# Replacements in a nanobody against a Nitrospina thiamine-binding protein

The target was a thiamine-binding protein domain-containing protein from Nitrospina sp., possibly just one domain of it.

Target sequence: MYFKSLKRRNLLQYKVFIAVEFKGLGEEGLKEIAERLEEHGLEKIPTVSSAWEYACEAEDDTDAKDKAIQEVVNVVRTYPCEMGIVVQAGTSQILRRKKKFDP

Starting nanobody (VHH): QVQLVESGGGLVQAGDSLRLSCAASGRTFFIFAIAWFRQAPGKEREFVAAIRWFSGKTYYADSVRGRFTISKDNAKNTVNLRMNSLKSEDTAIYYCAASLLVIGRDLLSSKDFYYWGQGTQVTVSS

In silico complex, binder last:
Amino acid sequence: MYFKSLKRRNLLQYKVFIAVEFKGLGEEGLKEIAERLEEHGLEKIPTVSSAWEYACEAEDDTDAKDKAIQEVVNVVRTYPCEMGIVVQAGTSQILRRKKKFDP
Amino acid sequence: QVQLVESGGGLVQAGDSLRLSCAASGRTFFIFAIAWFRQAPGKEREFVAAIRWFSGKTYYADSVRGRFTISKDNAKNTVNLRMNSLKSEDTAIYYCAASLLVIGRDLLSSKDFYYWGQGTQVTVSS
Repeated sequence: MYFKSLKRRNLLQYKVFIAVEFKGLGEEGLKEIAERLEEHGLEKIPTVSSAWEYACEAEDDTDAKDKAIQEVVNVVRTYPCEMGIVVQAGTSQILRRKKKFDP
Repeated sequence: QVQLVESGGGLVQAGDSLRLSCAASGRTFFIFAIAWFRQAPGKEREFVAAIRWFSGKTYYADSVRGRFTISKDNAKNTVNLRMNSLKSEDTAIYYCAASLLVIGRDLLSSKDFYYWGQGTQVTVSS
């Protein structure tokens, strides 16, 4: 199988933020999906639940969003569930912080 | 599985407009692009237009740019091809096809499309 050779212009490295949730899955299904998302190159963002990062080369932010959705769908398509997904892409790092507030 | 059904073909006069529809059903969440291809008698199947399923980004063959418009109706899971200023050279069987991959801006090969409809005839008389 050959890669579809696309005309190469200016591909940039994008970081895609992904928030995803599922309806109709038990704990085991959720665990399996999470493991497979990591196998597909998604990195769990540990500071909040249900958030992931996906890094890819892309032509623009729209291209990066499409590619990230494809990776998630390729994992989730074998599970009987309803999925909600939100994505946003940019070329800067995704900021993450975890902090305890002791009033 | 995904099923694709084309409709809207017919016989028209040069200069007329025609609207083709492609209805997608089944496990459509796996579709990342829908394209129209066409095949005239004695010719190879050629790309006409494509749309990315999620972003809506569109691509057109040079021969139809400015005359044809591809669009998607998310509520009905349909993709439409509005064909304006039709020419006799547009006479062909038009096929709707779906890709399970994100498609790019360069030439789009029929081998990158996994699901195909049965086609609808468009005949443009002079």

Numbering is sequential along each chain, with no antibody scheme. The target site centered on a helical stretch from T62 to R77, with acidic D63 and D66 toward one end and nonpolar I69, V73 and V76 further along. Around it lay loop residues R9, E59, D60 and Y79 to C81, and strand residues E82 and M83.

All structures and binding effects here were computed, and none was measured. Each design was made from, and compared with, the best so far, called the working design. At first this was the starting nanobody, which the model could not place reliably on the target.

## Design 1: S55K and D112Y

Carrying S55K in CDR2 and D112Y in CDR3, the binder was predicted to bind worse than the starting nanobody. Both replacements made it more positive, but neither version had a dependable pose, so contacts could not explain the decline. The pair was dropped.

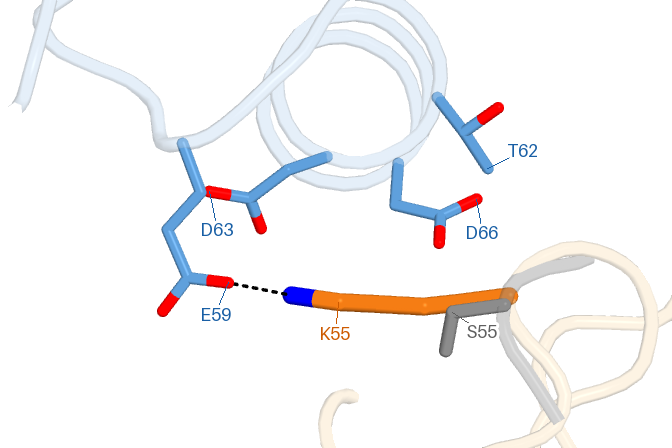
S55K near target E59, T62, D63 and D66, with the old binder laid onto the new pose; in the close-ups, old side chains are gray, new ones orange and target residues blue. Each close-up shows one of several predicted models, with close polar atoms joined by dashes; some don't hold up in repeat predictions, and the text doesn't count them.

## Design 2: R27Q and F30S

On a quick pass, R27Q and F30S seemed about neutral for predicted binding. CDR1 gave up a charge and an aromatic ring for smaller polar groups, and placement stayed uncertain. The starting nanobody remained the working design.

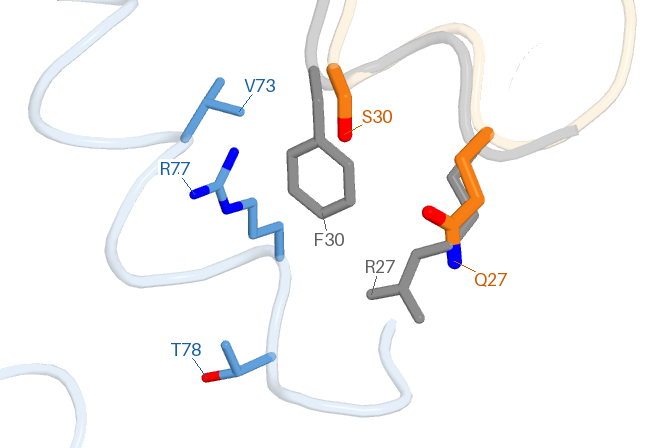
R27Q and F30S with target V73, R77 and T78.

## Design 3: F30M and R52H

If F30M and R52H were made, the binder was expected to bind worse. CDR1 gained a flexible nonpolar side chain and CDR2 lost a positive charge. With the pose still unresolved, no contact could be blamed, and neither replacement was kept.

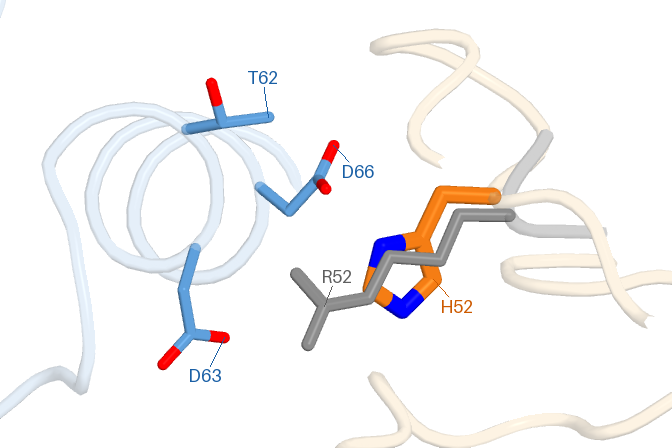
R52H with target T62, D63 and D66.

## Design 4: F30I and V102L

In the variant with F30I and V102L, predicted recognition of the target improved. A credible pose emerged, in which I30 of CDR1 rested against target R77. In CDR3, L102 lay along target D66, K67 and Q70, and its backbone hydrogen-bonded to Q70.

Long polar side chains have nonpolar stems, which may explain why aliphatic residues suited this surface. The credit could not be divided, and both replacements entered the working design.

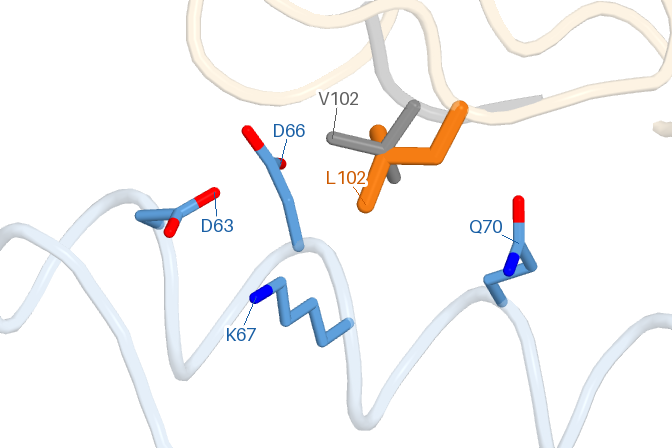
V102L with target D63, D66, K67 and Q70.

## Design 5: S55D and L101W

The modelled effect of S55D and L101W on binding was strongly detrimental. Binder S55 had hydrogen-bonded to target D66, while L101 had only grazed target Q70. The variant lost its defined pose. An aspartate facing D66 probably brought repulsion, though the bulky tryptophan may also have interfered. Both were rejected.

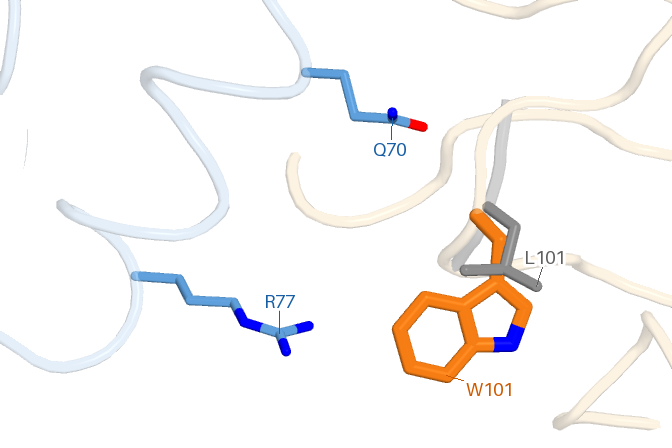
L101W with target Q70 and R77, the variant laid onto the earlier design's pose.

## Design 6: K57N and D106W

With K57N and D106W, the binder was predicted to bind worse than the working design. Binder K57 had formed salt bridges with target E59 and D60, which a short, neutral asparagine cannot do. Binder D106 had merely brushed target R9. The variant could not be placed reliably, plausibly because of the lost charge pairing, and was set aside.

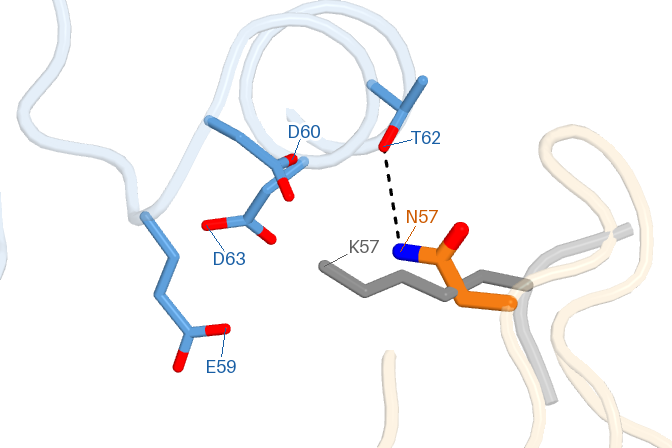
K57N with target E59, D60, T62 and D63.

## Design 7: F29Y and L102F

A first look at F29Y and L102F suggested a large loss of predicted binding. Binder F29 had leaned on target R77, and L102 on target D66, K67 and Q70. No trustworthy pose remained. Either the added hydroxyl or the rigid ring at 102 could have spoiled the fit, and neither went forward.

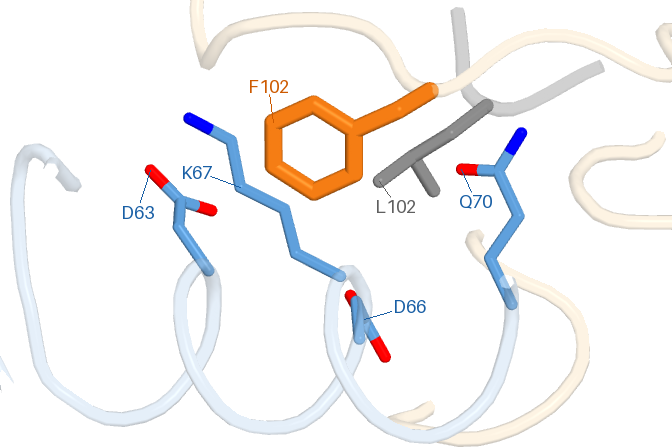
L102F with target D63, D66, K67 and Q70.

## Design 8: R52D and D106Q

Making R52D and D106Q was expected to weaken binding sharply. Binder R52 had made salt bridges to target D63 and D66, so the replacement aimed a negative charge at an acidic patch. That seemed a likelier reason for the pose dissolving than the change at D106, whose contact with target R9 was marginal. The pair was discarded.

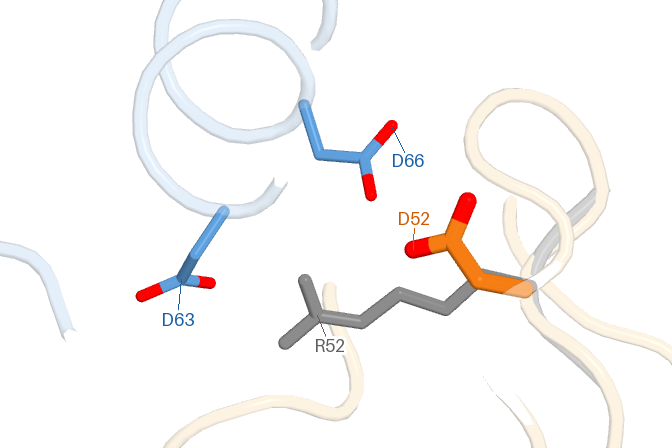
R52D with target D63 and D66, the variant laid onto the earlier design's pose.

## Design 9: L102F and R105K

For the L102F and R105K variant, computed recognition was poorer than for the working design. The pose shifted, and binder F102 packed against target D63, D66 and K67, losing leucine's packing and backbone hydrogen bond with Q70.

Binder R105 had bridged to target E59 and lain against target R9 despite their like charges, whereas K105 made no lasting contact. A new salt bridge from binder K57 to target D63 apparently did not compensate. Neither replacement was kept.

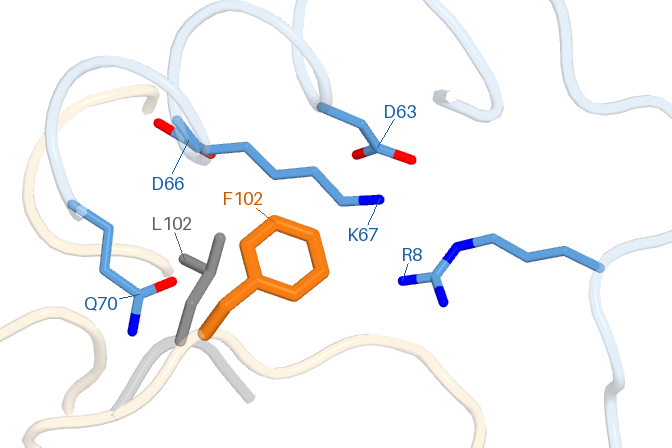
L102F with target R8, D63, D66, K67 and Q70.

## Design 10: L102V and G104D

The predicted effect of L102V and G104D was detrimental. Binder V102 kept leucine's contacts with target D66, K67 and Q70, position 104 had no stable contact before or after, and binder F32 gained packing on target I69. The contacts therefore did not explain the result, although losing glycine might have strained CDR3. The working design stood.

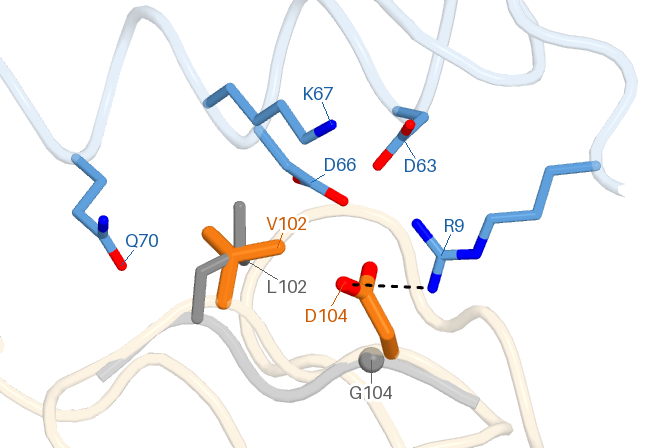
L102V and G104D with target R9, D63, D66, K67 and Q70.

## Design 11: F29E and R52A

Carrying F29E and R52A, the binder was predicted to bind far worse. Glutamate replaced the ring that had rested on target R77, and alanine removed the charge that paired with target D63 and D66. Any attraction between binder E29 and R77 was not enough to preserve a reliable pose. Both were dropped.

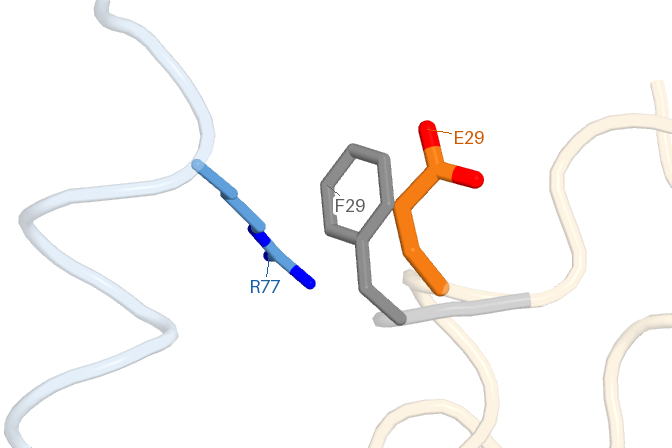
F29E with target R77.

## Design 12: F32L and R52L

On a quick pass, F32L and R52L seemed to hurt predicted binding badly. Binder F32 in CDR1 had covered target Q70 and V73, and leucine offered less surface there. At 52, leucine could not pair with target D63 and D66. The pose became uncertain, and the replacements were rejected.

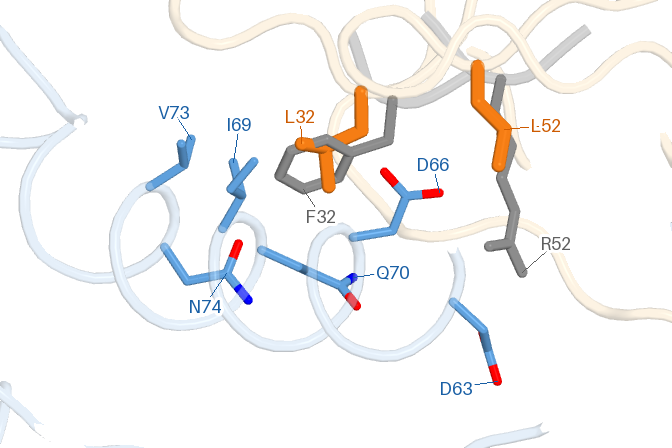
F32L and R52L with target D63, D66, I69, Q70, V73 and N74.

## Design 13: F29L and R52W

If F29L and R52W were made, much weaker binding was expected. Binder position 29 lost its ring beside target R77, and tryptophan brought bulk without charge to target D63 and D66. The model found no convincing placement, and the pair was dropped. Acidic, small, aliphatic and aromatic residues at 52 had now fared alike, pointing to a need for positive charge, though each came with a second replacement.

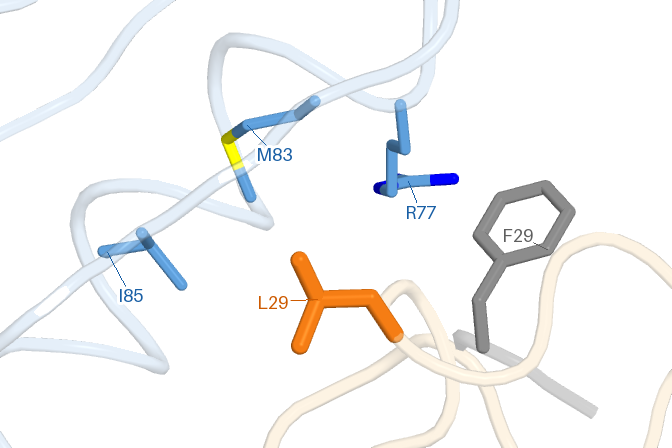
F29L with target R77, M83 and I85.

## Design 14: F32M and L100Y

In the variant with F32M and L100Y, predicted recognition was greatly improved. Binder M32 kept phenylalanine's packing on target Q70 and V73 and added I69, perhaps because a flexible chain followed the helix surface more closely. L100 in CDR3 had made no persistent contact, but Y100 lay against target R77 and hydrogen-bonded through its backbone to Q70. An aromatic face is a good partner for arginine.

The pose also shifted. Binder F29 moved from target R77 to M83, and binder R27 gained a hydrogen bond to the backbone of target Y79. The gain could not be assigned to either replacement alone, and both joined the working design.

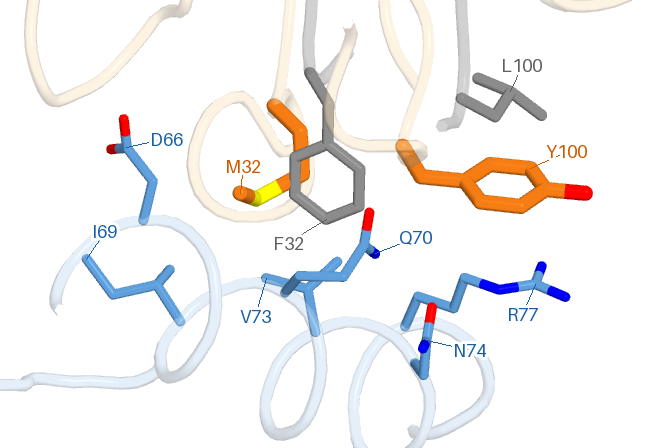
F32M and L100Y with target D66, I69, Q70, V73, N74 and R77.

## Design 15: F54Y and K57R

The modelled effect of F54Y and K57R on binding was favorable. Binder Y54 packed on target I69 as phenylalanine had. In the shifted pose, binder K57 had paired only with target E59, whereas R57 bridged E59 and D60 and hydrogen-bonded to T62. Binder R27 also gained a hydrogen bond to the backbone of target C81.

Arginine's broad charged group can serve several partners at once, which probably helped, though it was not tested alone. Both replacements were carried forward.

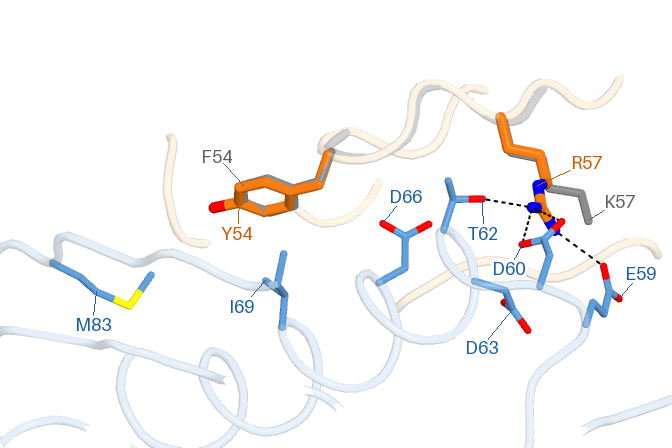
F54Y and K57R with target E59, D60, T62, D63, D66, I69 and M83.

## Design 16: R27S and S55P

With R27S and S55P, the binder was predicted to bind far worse than the working design. Binder R27 had hydrogen-bonded to the backbone of target R77, Y79 and C81, a span too wide for serine. Binder S55 had held target D66 through both side chain and backbone, and proline has neither a hydroxyl nor a backbone NH.

The pose was lost and both were rejected. R27Q had seemed neutral in design 2, but that was before there was a defined pose to disrupt.

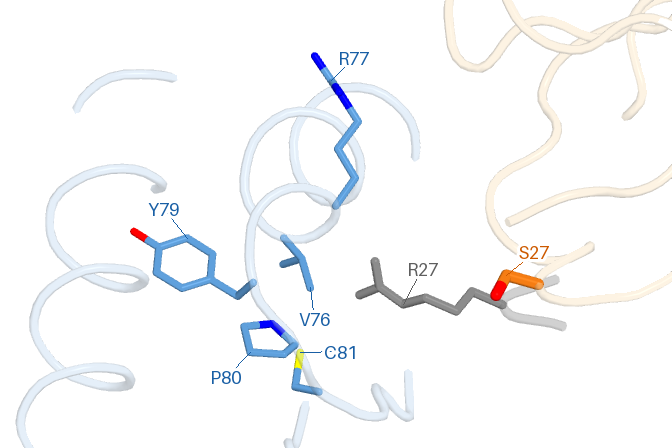
R27S with target V76, R77, Y79, P80 and C81.

## Design 17: T28V and L102V

A first look at T28V and L102V suggested weaker predicted binding. Binder position 28 had no settled contact either way. V102 kept its contacts with target D66 and Q70 but no longer reached K67, and binder Y100 lost its backbone hydrogen bond to Q70.

Binder M32 gained packing on target D66, and binder R105 lost its like-charge approach to target R9, but neither offset the decline. Valine may have filled the space less well than leucine. The pair was not kept.

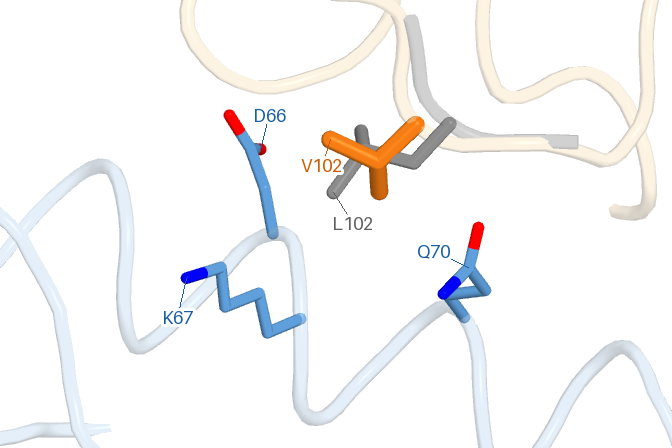
L102V with target D66, K67 and Q70.

## Design 18: I30W and R52H

Making I30W and R52H was expected to cost a great deal of binding. Binder W30 extended isoleucine's contact with target R77 to V76, C81 and M83. However, H52 made only a hydrogen bond to target D66, where arginine had formed salt bridges with D63 and D66. Binder R57 lost its hydrogen bond to target T62, and binder R105 its like-charge approach to target R9.

Histidine is short and mostly neutral, so the lost charge pairing probably outweighed the extra packing, though tryptophan may itself have fitted poorly. Both were dropped.

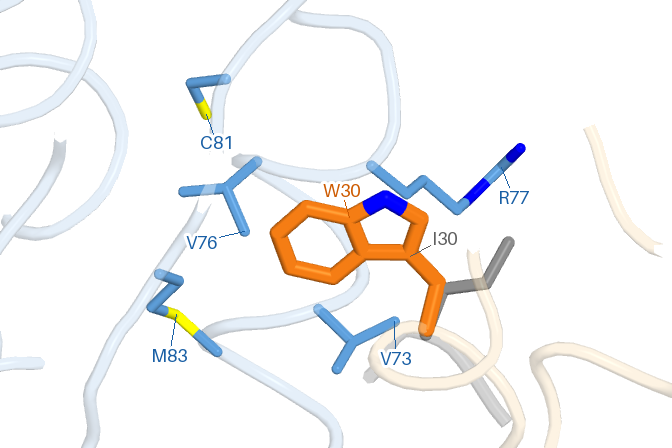
I30W with target V73, V76, R77, C81 and M83.

## The final design

Design 15 was the best overall, carrying F30I, F32M, F54Y, K57R, L100Y and V102L. It was predicted to bind far better than the starting nanobody, with a confidently modelled interface.

Final sequence: QVQLVESGGGLVQAGDSLRLSCAASGRTFIIMAIAWFRQAPGKEREFVAAIRWYSGRTYYADSVRGRFTISKDNAKNTVNLRMNSLKSEDTAIYYCAASYLLIGRDLLSSKDFYYWGQGTQVTVSS

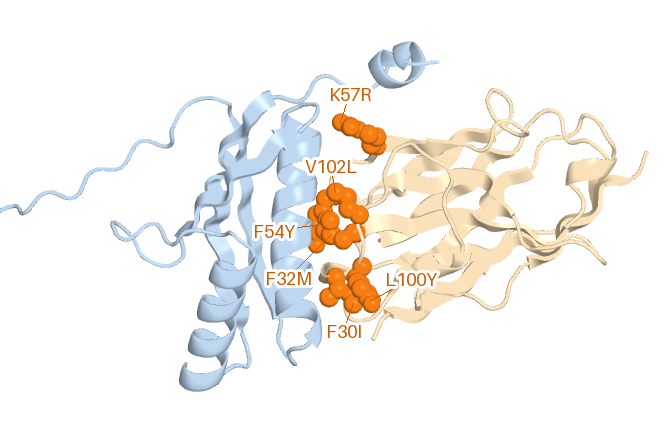
The whole final complex, with the target pale blue, the binder pale orange and side chains that differ from the start as orange spheres.

## What this target wants from a binder

At the acidic end of the site, the predictions favored long, positive side chains in CDR2: R52 against target D63 and D66, and R57 against target E59, D60 and T62. Between them, they favored the small hydrogen-bond donor S55 at target D66 and an aromatic residue at 54 on target I69.

Along the helix, they favored nonpolar packing supported by backbone hydrogen bonds. Binder M32 covered target I69, Q70 and V73, while L102 lay along target D66, K67 and Q70. Binder I30 and Y100 rested on target R77, and the backbones of both Y100 and L102 bonded to Q70. Past the helix, binder R27 held the target backbone at R77, Y79 and C81, and binder F29 packed on target C81 and M83.

The predictions disfavored removing the positive charge at binder 52 or 57, putting aspartate, lysine or proline at 55, shortening R27 to serine, replacing F29, and exchanging L102 for valine or phenylalanine. Extra packing did not make up for designs that gave up salt bridges. Because every replacement came with a partner, these preferences are inferences, best supported at positions 52 and 102, where different pairings agreed.